Designing a minibinder for a bacterial DUF5069 domain

A tryptophan, with its broad indole ring, sits in a helix at the chosen site on this bacterial DUF5069 domain-containing protein. The binder is a helical miniprotein of 65 residues. All structures here are computed, and each outcome reflects a prediction about the interface, with no affinity measured.

Target sequence: MALSASGSTCDAQVGCRERQNVFSSVMPLPYPTIIPGLRSPAEQVNGLVYFGRMLDKIRLAAAGKLPEGWQPMRGAVKGAFDGRCCEFLQLDYAALEAETLKGRKSDAELLEWAFAHGRRPSETEIEVWNAFMLKRGWRDAGTQRLNERLAEIGLPPGTVQTMFEFIDVDEGRLKVDAAQ

Starting binder: MRTPEDEALLAEIERLQREAIAEVRQNPNGESPRDARARVAMAAAKQYEDSPLYEDIYELNADIF

Folding the sequences together gives this model.
Amino acid sequence: MALSASGSTCDAQVGCRERQNVFSSVMPLPYPTIIPGLRSPAEQVNGLVYFGRMLDKIRLAAAGKLPEGWQPMRGAVKGAFDGRCCEFLQLDYAALEAETLKGRKSDAELLEWAFAHGRRPSETEIEVWNAFMLKRGWRDAGTQRLNERLAEIGLPPGTVQTMFEFIDVDEGRLKVDAAQ
Amino acid sequence: MRTPEDEALLAEIERLQREAIAEVRQNPNGESPRDARARVAMAAAKQYEDSPLYEDIYELNADIF
Repeated sequence: MALSASGSTCDAQVGCRERQNVFSSVMPLPYPTIIPGLRSPAEQVNGLVYFGRMLDKIRLAAAGKLPEGWQPMRGAVKGAFDGRCCEFLQLDYAALEAETLKGRKSDAELLEWAFAHGRRPSETEIEVWNAFMLKRGWRDAGTQRLNERLAEIGLPPGTVQTMFEFIDVDEGRLKVDAAQ
Repeated sequence: MRTPEDEALLAEIERLQREAIAEVRQNPNGESPRDARARVAMAAAKQYEDSPLYEDIYELNADIF
């Protein structure tokens, strides 16, 4: 209950304190953190999830609009989504970065370029890739880490079930009800 | 593989990350928990850039970026 221009009945000398001390109503939320120009990892380029986000991070970094601490998280880091994407496509990240920054190709054209300079997955392989990536964190080895990341932004375990959903919550694309 | 010393170092980095995250949540200053995690990871990686631990530091952190 937010009264109160009154504050005061809580009040007398205690009056204003209750508004300052009601943790659930005045606790600042540690999310979302919005980075303009950064798409959801679930968005597709020609039916392939994640690739477009990888391109966004390349472009944002070159424009000086990606936070400094994000820079070393880009590229072929083992186990990270950029690294998984490059491994899936057998793609040299530095070569993709250079081609992207020429500014001559659309996302779809860059994906075709990546197929030509790495490998072209079958329709079934794309389906398996999409399913794995979209569900990472759900009943798999990533679940504990997902719940740790949720707790770090003040959300209960199970608030979302996948890492992609976590990213969308943390970046303001997905709204969740924080139960109290 | 990793020695007990390596495991202890990775655990210490995680502890420093938890502390940094708690600090920005308790005293908001515009830095997000994710950015605080990245800042600690980057400082640790700079110290160990010639070590096998370099990739482990980023692997443990990169899946939310």

Each mutant is made from the baseline, the best design so far, and compared with it. Edits always refer to the binder.

1. What does N61D do in the binder's third helix? The modelled interaction gets weaker. Asn61 rests against the target's Met73, whereas aspartate hardly reaches it, and the binder's neighbouring Ala62 loses Met73 too. The two side chains are similar in size, so the likely problem is a negative charge beside a greasy methionine.

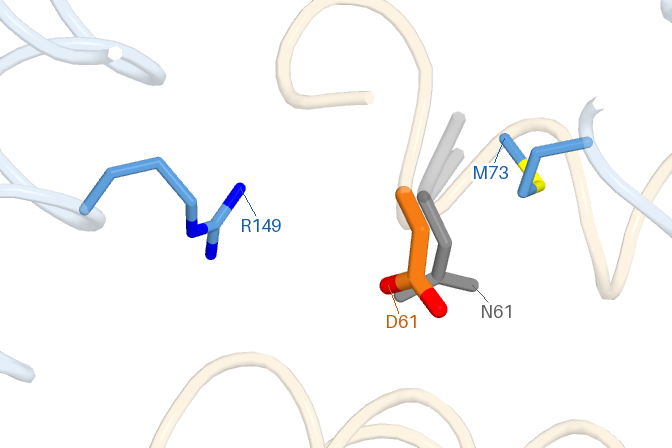
N61D near the target's Met73 and Arg149, with the old side chain in gray, the new one in orange and target residues in blue. Dashes in these pictures mark polar contacts in a single prediction; the description keeps to bonds found in a majority of the models.

2. How does S32T fare in the loop before the second helix? The modelled interaction stays about the same. Serine touches the target's Thr33, while threonine leans on Tyr31 instead. The binder's Arg25 and Asp35 lose their hydrogen bonds to the target, yet either small hydroxyl side chain seems acceptable here. The baseline keeps serine.

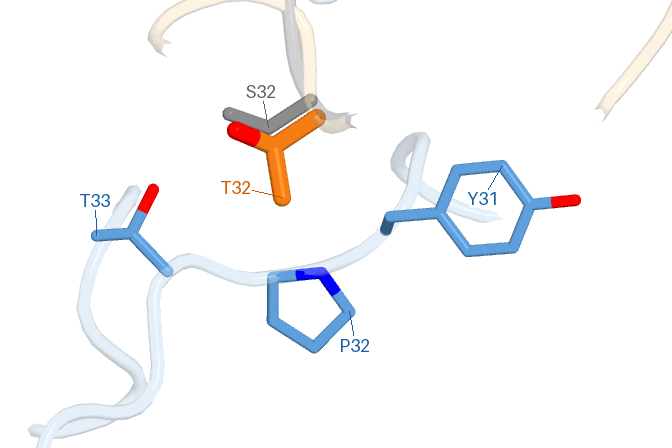
S32T beside the target's Tyr31, Pro32 and Thr33.

3. What happens when R37H, in the second helix, is paired with A62V in the C-terminal tail? The modelled interaction becomes much weaker, and the binder cannot be placed reliably. In the baseline, Arg37 forms a salt bridge with the target's Glu152, and Ala62 nestles against its Met73 and Val77. Histidine is shorter than arginine and mostly uncharged, while valine is bulkier than alanine, so either could be responsible.

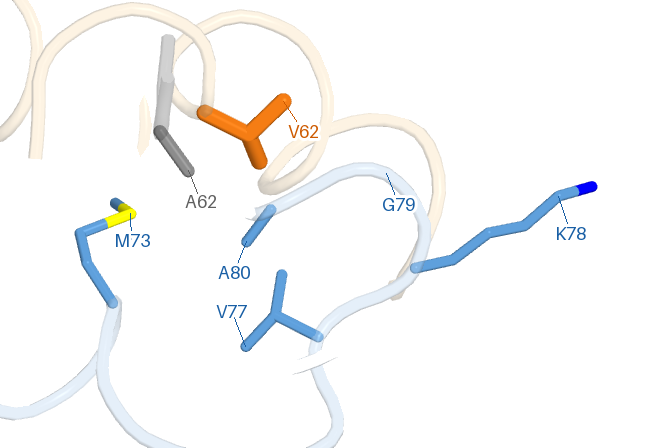
A62V with the target's Met73, Val77, Lys78, Gly79 and Ala80.

4. What comes of I21A in the first helix? It weakens the modelled interaction. Alanine still touches the target's Glu152, as isoleucine does, but the binder's Arg25 loses its hydrogen bond to the backbone of target Ala151, and contacts with target Thr33 and Met73 also go. The larger nonpolar side chain may help hold this helix in position.

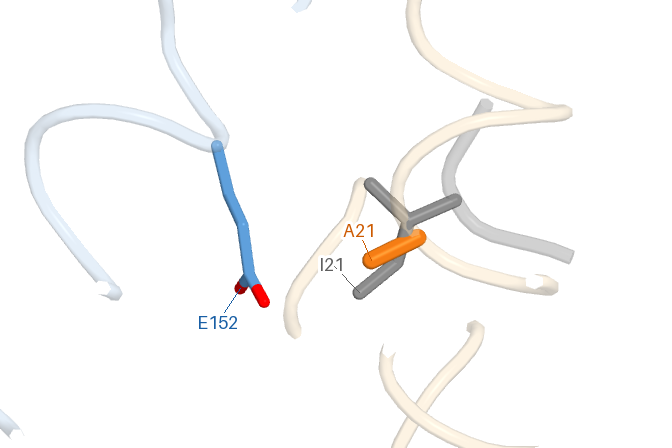
I21A next to the target's Glu152.

5. What about A62E on its own, in the tail? A much weaker modelled interaction results. Alanine fits against the target's Met73 and Val77, but glutamate finds no lasting partner, and the binder's adjacent Asp63 loses its salt bridge to target Arg145. This nonpolar spot probably suits a small side chain, and a long, charged one may push the tail out of place.

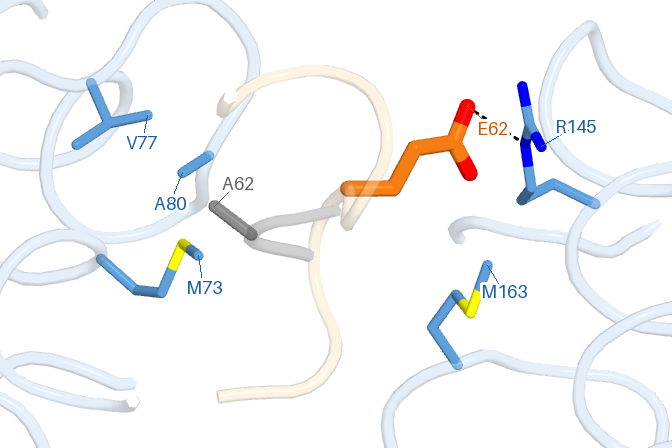
A62E among the target's Met73, Val77, Ala80, Arg145 and Met163.

6. How does the tail respond to A62K together with F65Q? The modelled interaction gets far weaker, with no dependable binding arrangement. Baseline Phe65 lies against the target's Trp70 and Met73, with backbone hydrogen bonds to its Arg53 and Lys57. The mutant removes that aromatic ring and again puts a larger residue at position 62. Both edits make nonpolar contact points polar, and their effects cannot be separated.

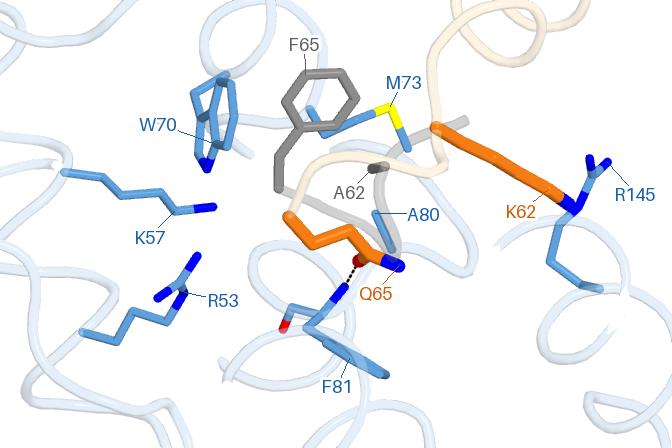
F65Q and A62K with the target's Arg53, Lys57, Trp70, Met73, Ala80, Phe81 and Arg145.

7. What follows from D35N in the second helix and Y58L in the third? The modelled interaction gets stronger. Asn35 keeps the hydrogen bond that aspartate makes to the target's Trp70 and adds contact with Pro67. Tyr58 lies on the target's Pro72 and Met73, whereas leucine settles against Met73 and Val77, and the binder's Met42 now reaches Pro72. Shedding a charge near the target's Glu68 could help, as could leucine's fit on a nonpolar patch, but neither edit is tested alone. Both enter the baseline.

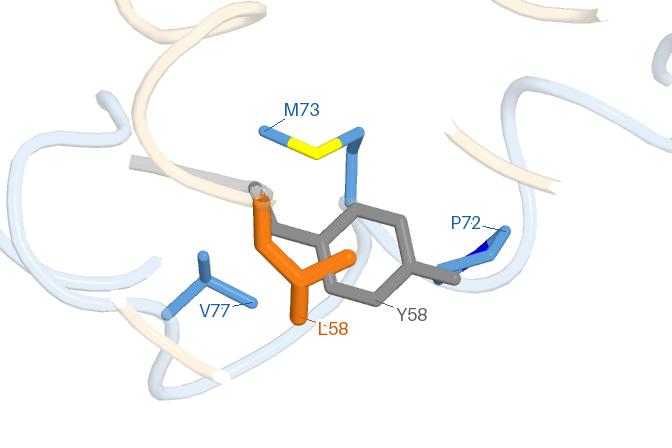
Y58L beside the target's Pro72, Met73 and Val77.

8. Where does I21N, in the first helix, lead when combined with G30M in the following loop? To a much weaker modelled interaction. Asn21 still meets the target's Glu152, and Met30, like glycine, only grazes its Tyr31. However, the binder's Arg25 loses its hydrogen bond to target Ala151, as it does with I21A, and binder Glu14 comes close to the like-charged Glu152. This fits a positioning role for isoleucine, though losing a flexible loop glycine may also matter.

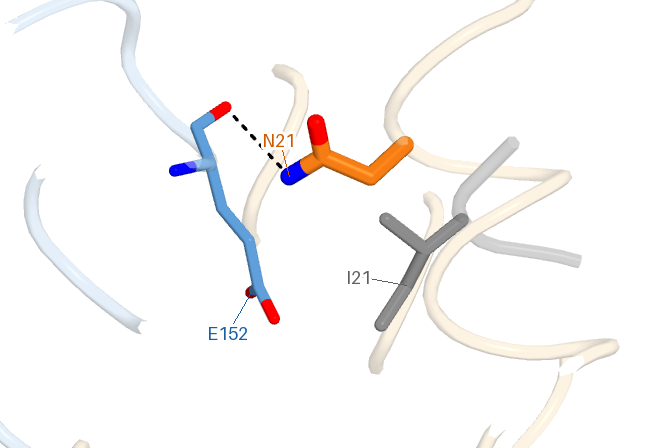
I21N next to the target's Glu152.

9. What is the effect of A41L in the second helix? The modelled interaction strengthens. Alanine has no consistent contact with the target, and leucine just brushes its Pro72 and Met73. Elsewhere, the binder's Asp63 gains contact with target Arg136, while binder Arg34 moves off target Trp70. Such light contact does not fully explain the gain, but leucine may fill space at the edge of the nonpolar patch. A41L joins the baseline.

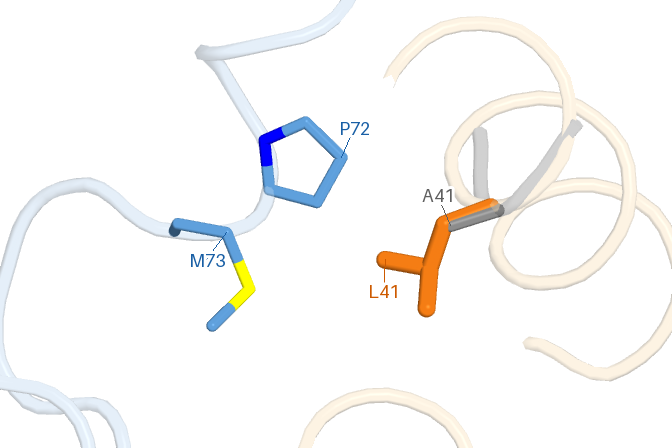
A41L near the target's Pro72 and Met73.

10. What does R37P do within the second helix? It makes the modelled interaction far weaker and leaves the binder's placement uncertain. Arginine lies along the target's Arg149, despite their like charges, and pairs with its Glu152. Proline can offer neither that reach nor that charge. It also lacks the backbone NH needed for helical hydrogen bonding, so the helix itself may suffer.

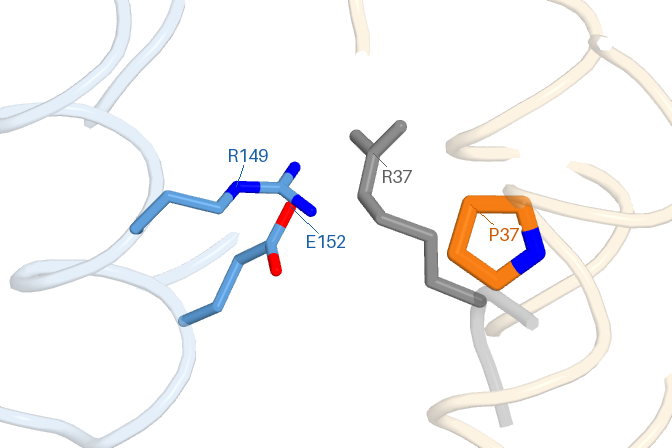
R37P with the target's Arg149 and Glu152.

11. And R37L, along with I64Q in the tail? Here the modelled interaction is weaker. Leu37 keeps contact with the target's Arg149 but cannot form the salt bridge to Glu152. Gln64 hydrogen-bonds to Arg149 and touches target Arg145, while giving up isoleucine's contact with target Phe166. The new polar bond apparently fails to make up for the lost charge pair and nonpolar contact, though each edit's share is unknown.

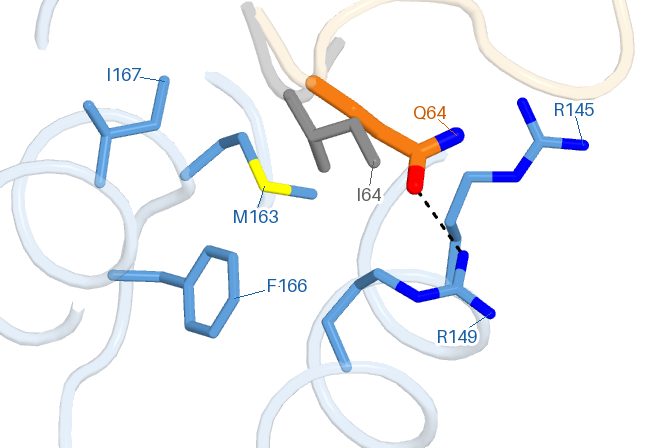
I64Q among the target's Arg145, Arg149, Met163, Phe166 and Ile167.

12. How does A38I turn out in the second helix? The modelled interaction weakens sharply. Alanine sits against the target's Gly69, where the lack of a side chain lets the helices approach closely. Isoleucine touches both Gly69 and Trp70, but the binder's Ser32 leaves target Pro32 and Thr33, and binder Arg25 no longer rests on target Glu152. The branched side chain probably acts as a wedge, gaining local contact while shifting the rest of the binder.

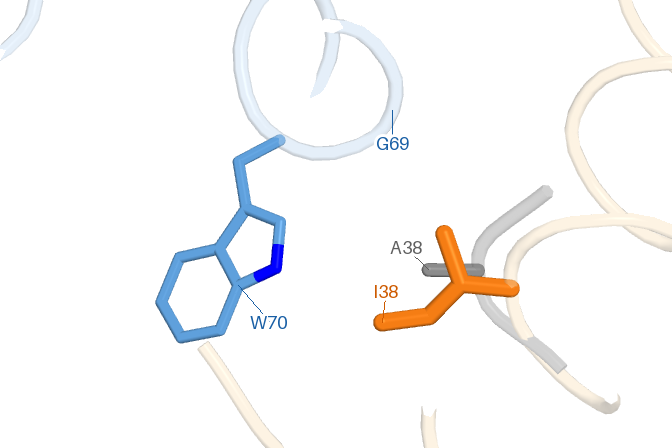
A38I against the target's Gly69 and Trp70.

13. What happens with P33R at the start of the second helix and L60Y in the third? The modelled interaction is much weaker. Pro33 fits against the target's Pro30, Glu152 and Ile153, of which arginine retains only Ile153. Leu60 makes scant contact with target Arg149, whereas Tyr60 hydrogen-bonds to target Glu148 and, through backbone, to Arg145 and Arg149. Meanwhile, the binder's Arg37 and Asn61 lose contacts. Losing proline's compact fit is a plausible cause, but tyrosine may also disturb the interface.

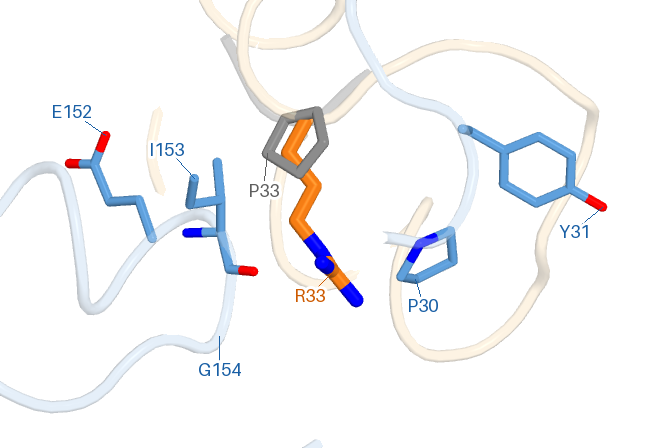
P33R with the target's Pro30, Tyr31, Glu152, Ile153 and Gly154.

14. What do R25L in the first helix and L41M in the second bring? A weaker modelled interaction. Arg25 hydrogen-bonds to the backbone of target Ala151 and lies against Glu152, while leucine cannot make that bond and only skims Glu152. Met41 loses even the light touch that leucine has on the target's Pro72 and Met73. Both positions give something up, so neither can take the blame alone.

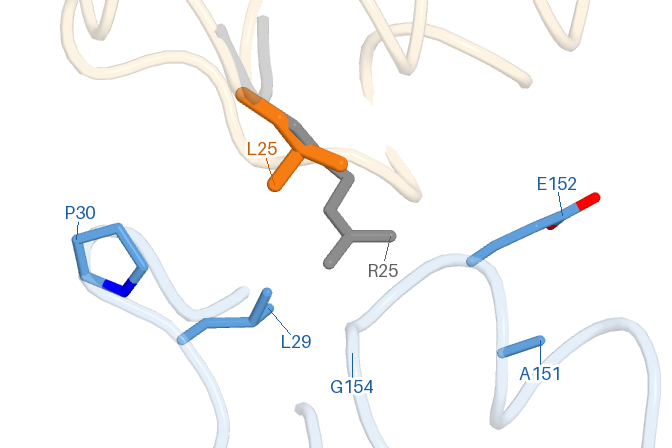
R25L near the target's Leu29, Pro30, Ala151, Glu152 and Gly154.

15. How do N35S in the second helix and F65E at the C-terminus fare together? The modelled interaction gets much weaker. Ser35 loses asparagine's hydrogen bond to the target's Trp70 and its contact with Pro67. Glu65 still touches target Met73, but it leaves Trp70 and trades a backbone hydrogen bond to target Arg53 for one to Phe81. Both edits withdraw a partner from the tryptophan, which may explain the size of the loss.

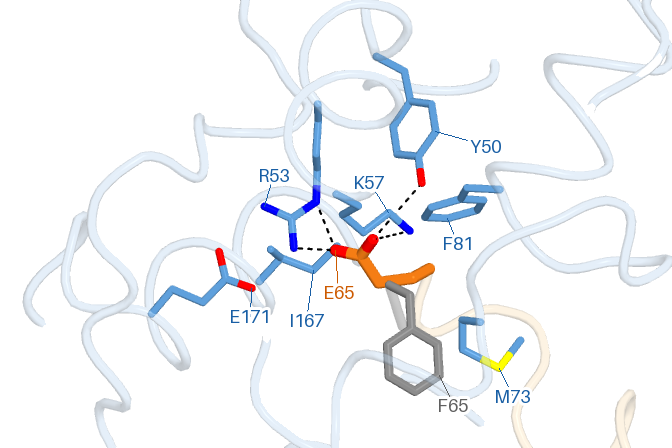
F65E among the target's Tyr50, Arg53, Lys57, Met73, Phe81, Ile167 and Glu171.

16. What if L41F in the second helix is combined with F65V? Their modelled interaction with the target is far weaker. Phe41 makes fuller contact with the target's Pro72 and Met73 than leucine does, and Val65 still touches Trp70 and Met73, with its backbone bond moving from target Arg53 to Lys57. Yet the binder's Leu58 loses Met73, and Asp63 slips off target Phe81 and Arg136. The new ring may crowd Leu58, or valine may be too small to seat the tail.

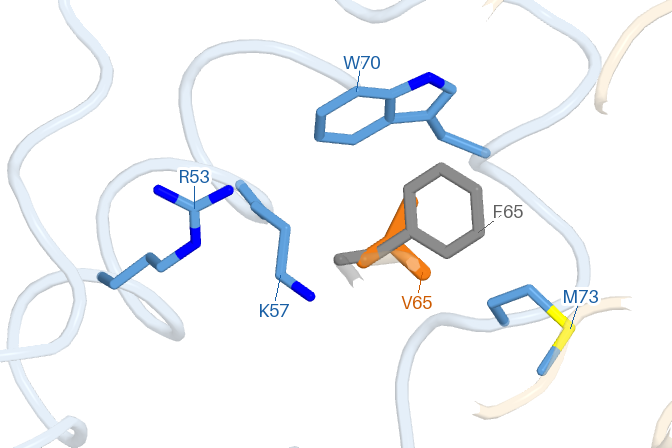
F65V with the target's Arg53, Lys57, Trp70 and Met73.

17. What does D63E do in the tail? The modelled interaction is essentially unchanged. Aspartate touches the target's Phe81 and Met163 and forms a salt bridge with Arg136. The longer glutamate keeps Phe81 and Arg136 and adds a salt bridge to target Arg84, but loses Met163. Either acid appears to suit this basic patch, and the baseline keeps aspartate.

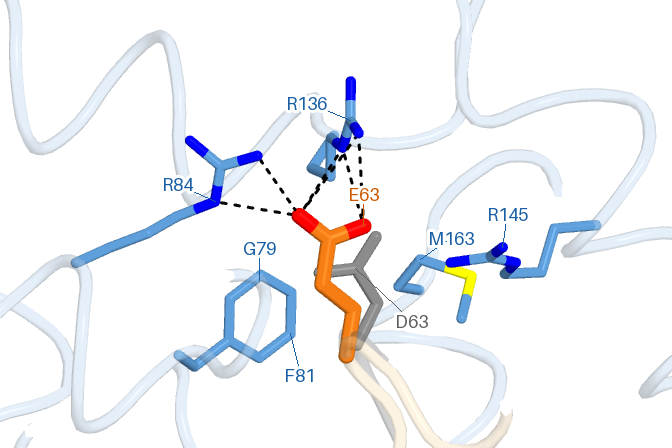
D63E among the target's Gly79, Phe81, Arg84, Arg136, Arg145 and Met163.

The best design overall comes from mutant 9 and carries D35N, A41L and Y58L. Its modelled interaction is much stronger than that of the starting binder, and its interface is predicted with confidence.

Final binder: MRTPEDEALLAEIERLQREAIAEVRQNPNGESPRNARARVLMAAAKQYEDSPLYEDILELNADIF

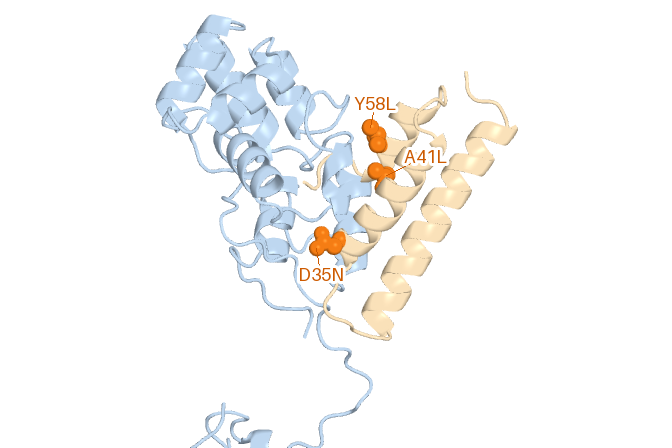
The final complex, with the target in pale blue, the binder in pale orange and side chains that differ from the start as orange spheres.

What does this target want from a binder? The predictions favor nonpolar cover over its Trp70, Pro72, Met73 and Val77, supplied by binder Phe65, Leu58 and Met42, with leucine at position 41 on the edge. They favor alanine at binder positions 38 and 62, and neutral asparagine at 35 and 61, the former hydrogen-bonding to Trp70. The support for Asn35, Leu58 and Phe65 comes only from paired edits.

Around the target's Glu152, the preferred arrangement has binder Ile21 and Pro33 making close contact, Arg37 forming a salt bridge and Arg25 reaching the backbone of target Ala151. Binder Arg34 pairs with the target's Asp170 and Glu171, though it is never varied. In the tail, either acid at position 63 can meet target Arg136, while Ile64 rests on target Phe166.

The predictions argue against bulk opposite the target's Gly69, acids at binder positions 61 and 62, proline at 37 and trimming Ile21. Every mutant that replaces Arg37 or Phe65 also does worse. A new contact at the edited position is often not enough when the binder loses contacts elsewhere.